# A nanobody against mouse group 10 secretory phospholipase A2

Our target was mouse group 10 secretory phospholipase A2, an enzyme that hydrolyzes phospholipids. The site was a largely hydrophobic surface formed by its N-terminal helices, neighboring loops and a stretch near its C-terminus.

The target sequence: GLLELAGTLDCVGPRSPMAYMNYGCYCGLGGHGEPRDAIDWCCYHHDCCYSRAQDAGCSPKLDRYPWKCMDHHILCGPAENKCQELLCRCDEELAYCLAGTEYHLKYLFFPSILCEKDSPKCN

The starting nanobody: QVQLVESGGGLVQAGGSLRLSCAASGFNIRRHLSAWYRQAPGKQRELVAAIDNRGIPNYADFVKGRFTISRGNAKNTVYLQMNSLSVEDTAVYYCATLVPEVPLIGTVYWGQGTQVTVSS

Predicted structure:
Amino acid sequence: GLLELAGTLDCVGPRSPMAYMNYGCYCGLGGHGEPRDAIDWCCYHHDCCYSRAQDAGCSPKLDRYPWKCMDHHILCGPAENKCQELLCRCDEELAYCLAGTEYHLKYLFFPSILCEKDSPKCN
Amino acid sequence: QVQLVESGGGLVQAGGSLRLSCAASGFNIRRHLSAWYRQAPGKQRELVAAIDNRGIPNYADFVKGRFTISRGNAKNTVYLQMNSLSVEDTAVYYCATLVPEVPLIGTVYWGQGTQVTVSS
Repeated sequence: GLLELAGTLDCVGPRSPMAYMNYGCYCGLGGHGEPRDAIDWCCYHHDCCYSRAQDAGCSPKLDRYPWKCMDHHILCGPAENKCQELLCRCDEELAYCLAGTEYHLKYLFFPSILCEKDSPKCN
Repeated sequence: QVQLVESGGGLVQAGGSLRLSCAASGFNIRRHLSAWYRQAPGKQRELVAAIDNRGIPNYADFVKGRFTISRGNAKNTVYLQMNSLSVEDTAVYYCATLVPEVPLIGTVYWGQGTQVTVSS
């Protein structure tokens, strides 16, 4: 769920989870167009990951899953079902993806009108 | 109701200074991501400065150390101190704040804007 997403992002860092709530074309609630930078690509791939989980019958924004923060690393599990495993992996991948990025202030609160109509295909 | 009201704009000579204020009502500005944007006639709106929920400021490259964003929690207000102004700084300045509703989902609210005009 979104609680775990916020916690996992906070565990790894480098910045507050709030920094991604409205960034580029994909960070926040869904989106379209060409991802603007490395952060936006991380969010794009995470959106794809959530789409795959939804197709498998999971509820990415609501489903709870077990995890721990250990020395800025995410330890997923122990999972009781496939959704818990899938969702923790989605959020883990995002957290590590974002950790290696430079933040570009010009993409904060980026207007959706500037995002193209077509999106890259997931995988 | 959430509202943001900008003030402090006006006419100033090049090299001069202005302090913009963005007064928030309907929520506490504390711990919120806030930003100042500007829009000159015929141009796209562009970010000027942001202050995150932890109080860390960030600036657009064109600011070049001339502006300072800050937050006055007691006054529920975000400020933009603008020094060494030039004609290129002439624009309507808008404040915006992200107000979280649940973890990682929130609404961006915008003020009405305040005009800054820099004369040579």

Numbering runs sequentially along each chain and follows no antibody scheme. However believable they seem, all the structures and binding effects here were computed, and none was measured.

In the starting model, the nanobody's CDR3 lay across target residues including Leu2, Leu5, Met18 and Met21. CDR2 reached target Asp10 and Ser16, while residues from CDR1, CDR3 and the framework gathered around target Phe109. A script chose the changes, and each candidate was compared with its parent sequence, meaning the best design up to that point.

## CDR3 and the hydrophobic face

Let us begin with L98F, in CDR3, which was predicted to weaken binding. The binder's Leu98 had rested against target Met21 and Phe109, and with phenylalanine there, the nanobody could not be placed reliably. A rigid aromatic ring may have been too bulky for the space between them.

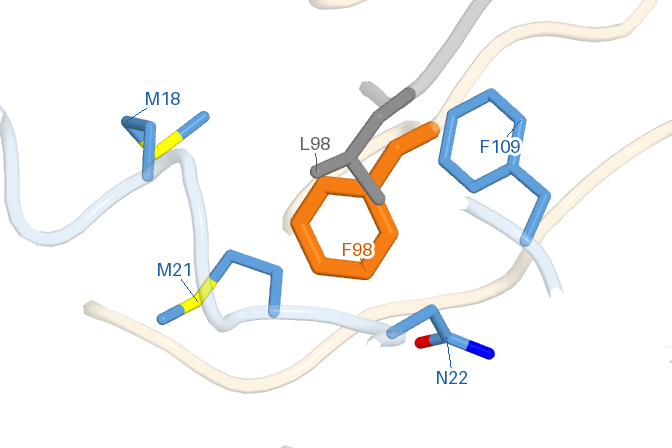
The L98F change, with the old side chain in gray, the new one in orange, and target Met18, Met21, Asn22 and Phe109 in blue. Only one of the repeated predictions is pictured each time, with dashes for its possible hydrogen bonds; the text counts only contacts that most of the models share.

Farther along the loop, L104V was predicted to be harmless but brought no gain. Leucine had touched target Leu5, Ala6, Pro17 and Met21. The shorter valine kept Leu5 and Ala6 and traded the others for Leu2. One set of hydrophobic contacts apparently stood in for another, and the parent sequence stayed as it was.

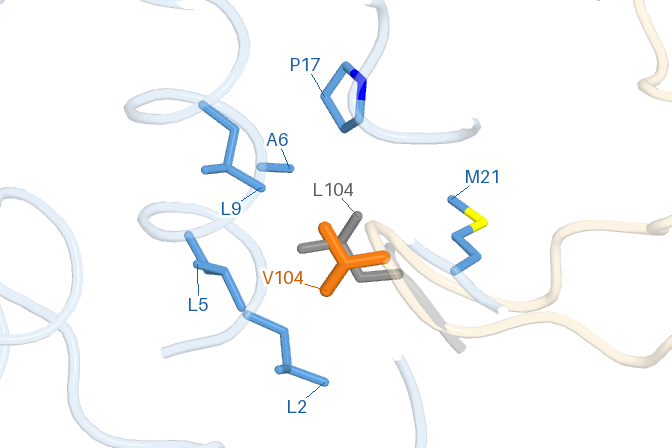
L104V among target Leu2, Leu5, Ala6, Leu9, Pro17 and Met21.

G106L, also in CDR3, gave a large predicted loss. The binder's Gly106 only grazed target Met21, yet the leucine version had no dependable binding geometry. Glycine takes little room and allows unusual backbone angles, and the loop may have needed either property.

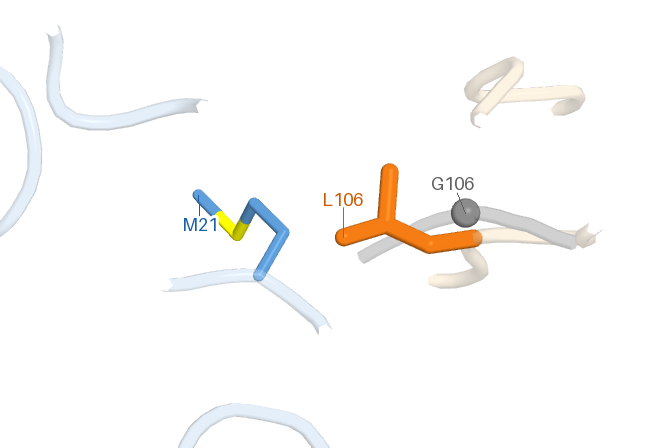
G106L beside target Met21.

Next door, I105V left predicted binding essentially unchanged and was not kept. Isoleucine had reached target Leu2 and Leu29, whereas valine, a carbon smaller, held only Leu29. That suggested this residue's contact with Leu2 was dispensable.

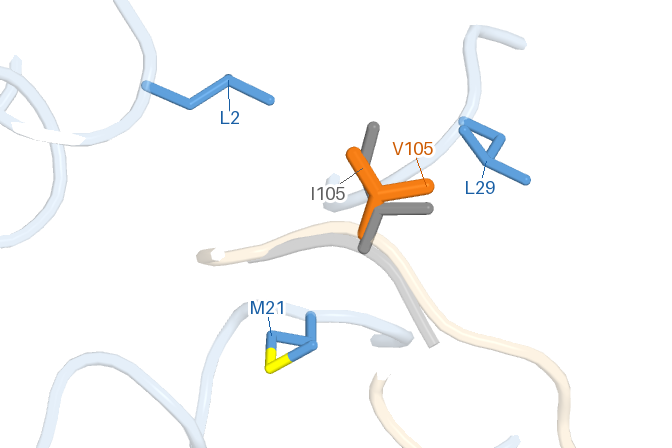
I105V with target Leu2, Met21 and Leu29.

## The CDR2 and CDR1 flank

Now to CDR2, where N58Q was predicted to strengthen binding. The binder residue lay against target Leu105 both before and after. Glutamine carries the same amide on a longer stem, so it may have fitted the leucine more comfortably, although it found no new partner. This candidate became the parent sequence.

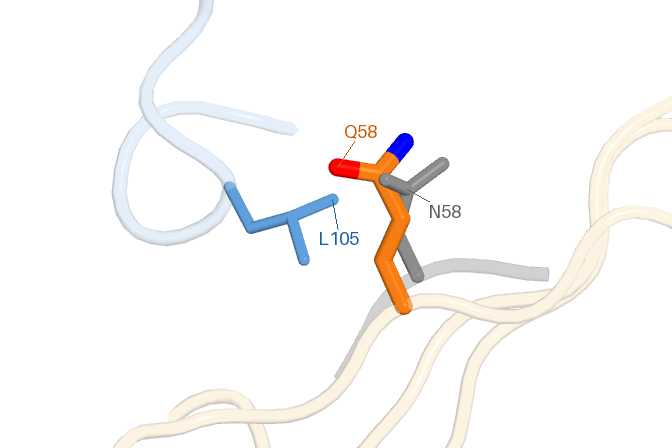
N58Q next to target Leu105.

In CDR1, I29V came out neutral in the prediction. Neither side chain made lasting contact with the target, which was consistent with a small hydrophobic trim going unnoticed. The binder retained Ile29.

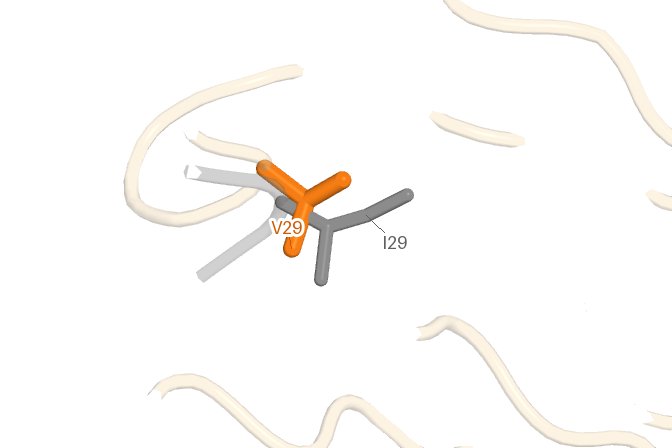
I29V, with no target residue near enough to be drawn.

## Over target Met18 and Met21

Back in CDR3, P100H was predicted to destabilize the complex severely. The binder's Pro100 had nestled against target Met18 and Met21, and histidine left the model without a trustworthy arrangement of the two proteins. Proline offers a compact nonpolar surface and restrains the backbone, and a larger, more polar residue probably sacrificed both.

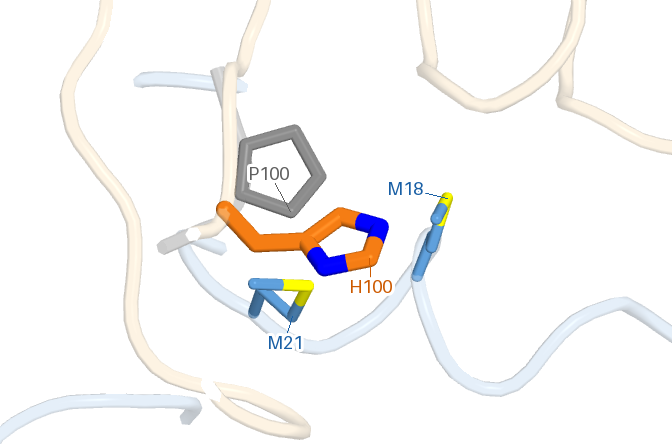
P100H with target Met18 and Met21.

The candidate P100Y was predicted to be very harmful. Aromatic rings often pair well with methionine, but tyrosine yielded no credible complex to replace proline's contacts with those two residues. Size or loop shape seemed to matter more than that general preference, and proline stayed.

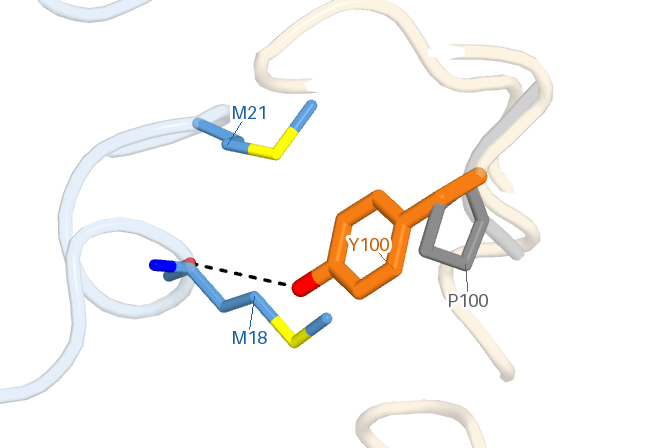
P100Y with target Met18 and Met21.

## Around the rim of the site

The next candidate combined two CDR2 changes with one in CDR3, N53W+Y59F+I105T, and the result was a predicted loss. The binder's Asn53 had leaned on target Met18, while tryptophan leaned on Ala19. Binder Tyr59 had brushed target Leu105, a touch that phenylalanine did not sustain. Binder Ile105 had sat against target Leu2, and the more polar threonine only skimmed Leu2 and Met21. Looser packing was a possible cause, but no single change could be blamed, and all were dropped.

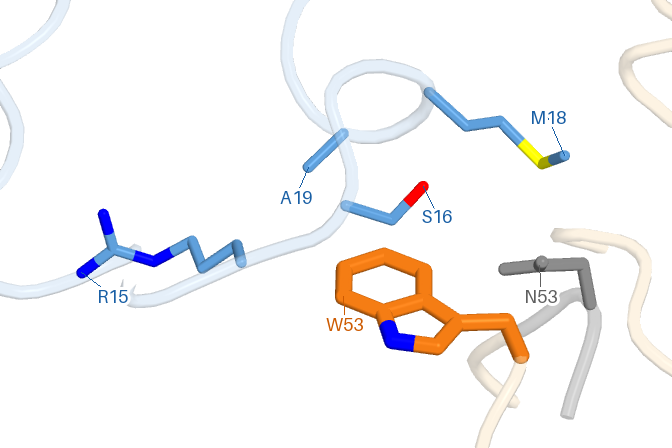
N53W near target Arg15, Ser16, Met18 and Ala19.

H32N, in CDR1, was predicted to be helpful. Histidine had made no persistent contact, and asparagine just reached target Met18. So faint a touch hardly explained the gain, though the smaller residue may have let the loop settle. Asn32 joined Gln58 in the parent sequence.

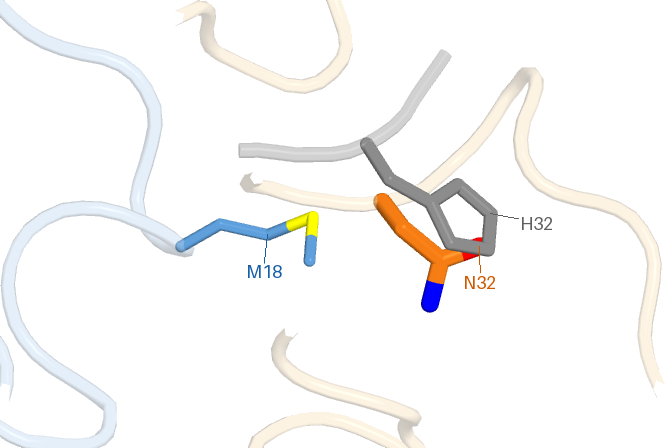
H32N beside target Met18.

## CDR3 and the N-terminal helices

With L104P, binding was predicted to weaken sharply. The binder's leucine had occupied the patch formed by target Leu5, Ala6, Pro17 and Met21, and with proline the nanobody's position became uncertain. Proline has little reach and lacks a backbone NH, so it may have both uncovered the patch and distorted the loop.

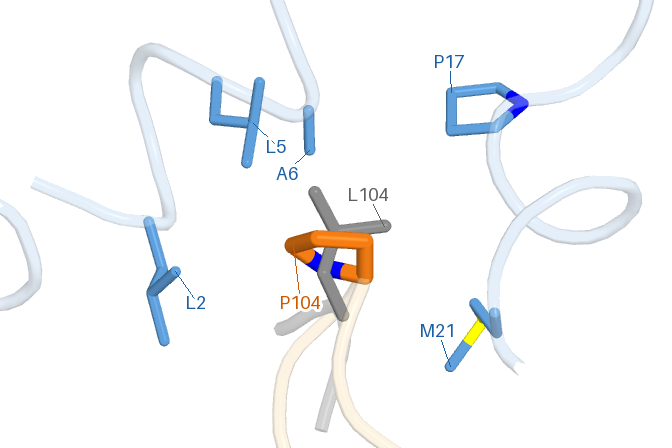
L104P among target Leu2, Leu5, Ala6, Pro17 and Met21.

P100W brought a heavy predicted loss. Where proline had fitted against target Met18 and Met21, tryptophan gave no reliable model of the complex. Histidine, tyrosine and tryptophan had now fared alike, but all are bulky, so crowding could not be separated from the loss of proline's backbone restraint.

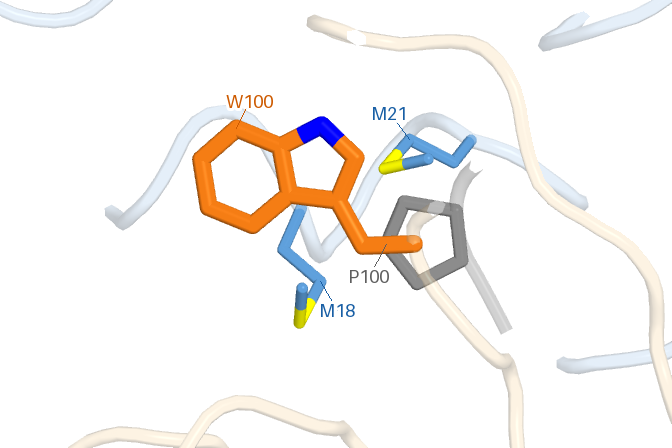
P100W with target Met18 and Met21.

The combination R54G+L98F+L104D, spanning CDR2 and CDR3, was predicted to destabilize the complex greatly. No convincing placement emerged, so we can reason only from the old contacts. Glycine removed the binder's Arg54 side chain, which had formed a salt bridge with target Asp10 and rested on Ser16. L98F, beside target Met21 and Phe109, had already been a predicted loss alone. Aspartate at binder position 104 brought a charge to a nonpolar patch. Each could have contributed, and the parent sequence stood.

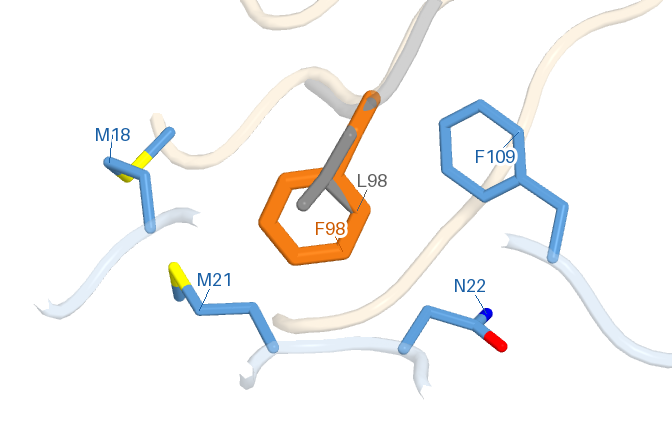
L98F with target Met18, Met21, Asn22 and Phe109.

L104F made no appreciable difference to predicted binding. Phenylalanine preserved leucine's contacts with target Leu5, Pro17 and Met21, gave up Ala6, and added Leu9 and Tyr20. The patch evidently had room for a ring, but a wider reach brought no advantage, and the change was set aside.

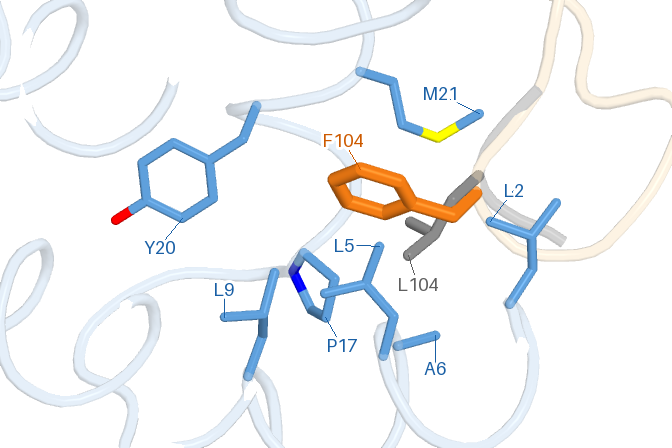
L104F among target Leu5, Ala6, Leu9, Pro17, Tyr20 and Met21.

At the same position, L104M produced a large predicted gain. Notice that methionine touched the same target residues as leucine: Leu5, Ala6, Pro17 and Met21. The partners alone therefore did not explain the result. Perhaps the flexible, unbranched chain followed this surface more closely than leucine, valine or phenylalanine could. Met104 was carried forward.

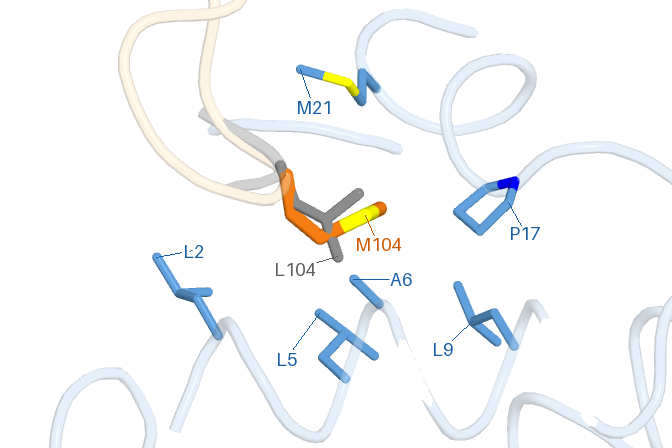
L104M among target Leu2, Leu5, Ala6, Leu9, Pro17 and Met21.

## Beside target Ser16 and Met18

In CDR1 and CDR2, N32L+N53D+Y59W was predicted to stabilize the complex. The binder's Leu32 grazed target Met18, as asparagine had. Binder Asp53 kept the hydrogen bond to target Ser16 and the packing against Met18, while binder Trp59, like tyrosine before it, lightly touched target Leu105. A carboxylate might accept a stronger hydrogen bond from serine, and leucine might suit a neighboring methionine. With the contacts unchanged and the changes made together, however, none could take the credit. All were kept.

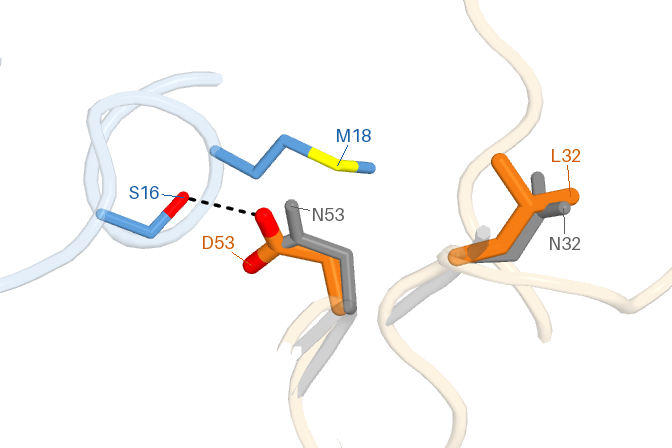
N53D and N32L with target Ser16 and Met18.

## The whole interface

That candidate was the best overall. It differed from the start by H32L+N53D+N58Q+Y59W+L104M, was predicted to bind far more strongly, and had a confidently modelled interface.

Its sequence: QVQLVESGGGLVQAGGSLRLSCAASGFNIRRLLSAWYRQAPGKQRELVAAIDDRGIPQWADFVKGRFTISRGNAKNTVYLQMNSLSVEDTAVYYCATLVPEVPMIGTVYWGQGTQVTVSS

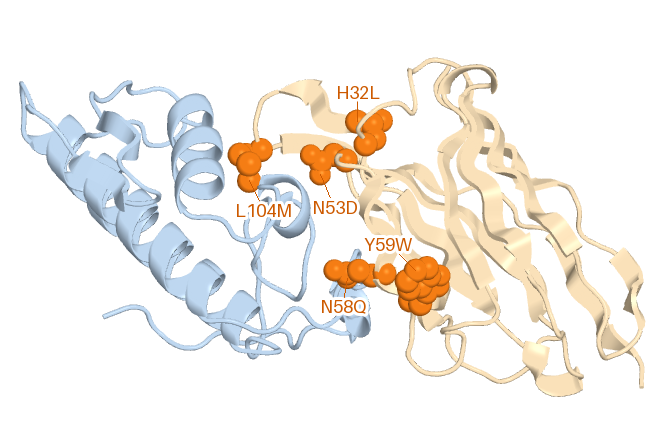
The final complex, with the target in pale blue, the binder in pale orange, and the side chains that differ from the start as orange spheres.

So what did this target want from a binder? The predictions favored a closely fitted hydrophobic CDR3 over its N-terminal helices. Binder position 104 accepted valine, leucine and phenylalanine and did best with methionine. Pro100 and Leu98 covered target Met18 and Met21, while Pro103 and either isoleucine or valine at 105 extended the nonpolar surface. Binder Leu33, Tyr37, Ala96 and Val108 surrounded target Phe109, with Tyr37 also hydrogen bonding to the backbone of target Leu108, although those positions were never varied.

At the edges, the predictions favored binder Gln58 against target Leu105. The best model also had a small hydrogen-bonding residue at binder position 53 facing target Ser16, and binder Arg54 paired with target Asp10. Binder Leu32, Asp53 and Trp59 were supported only as a group.

The changes to avoid, by these predictions, were aromatic rings at binder positions 98 and 100, a bulky replacement for Gly106, and proline or probably a negative charge at 104.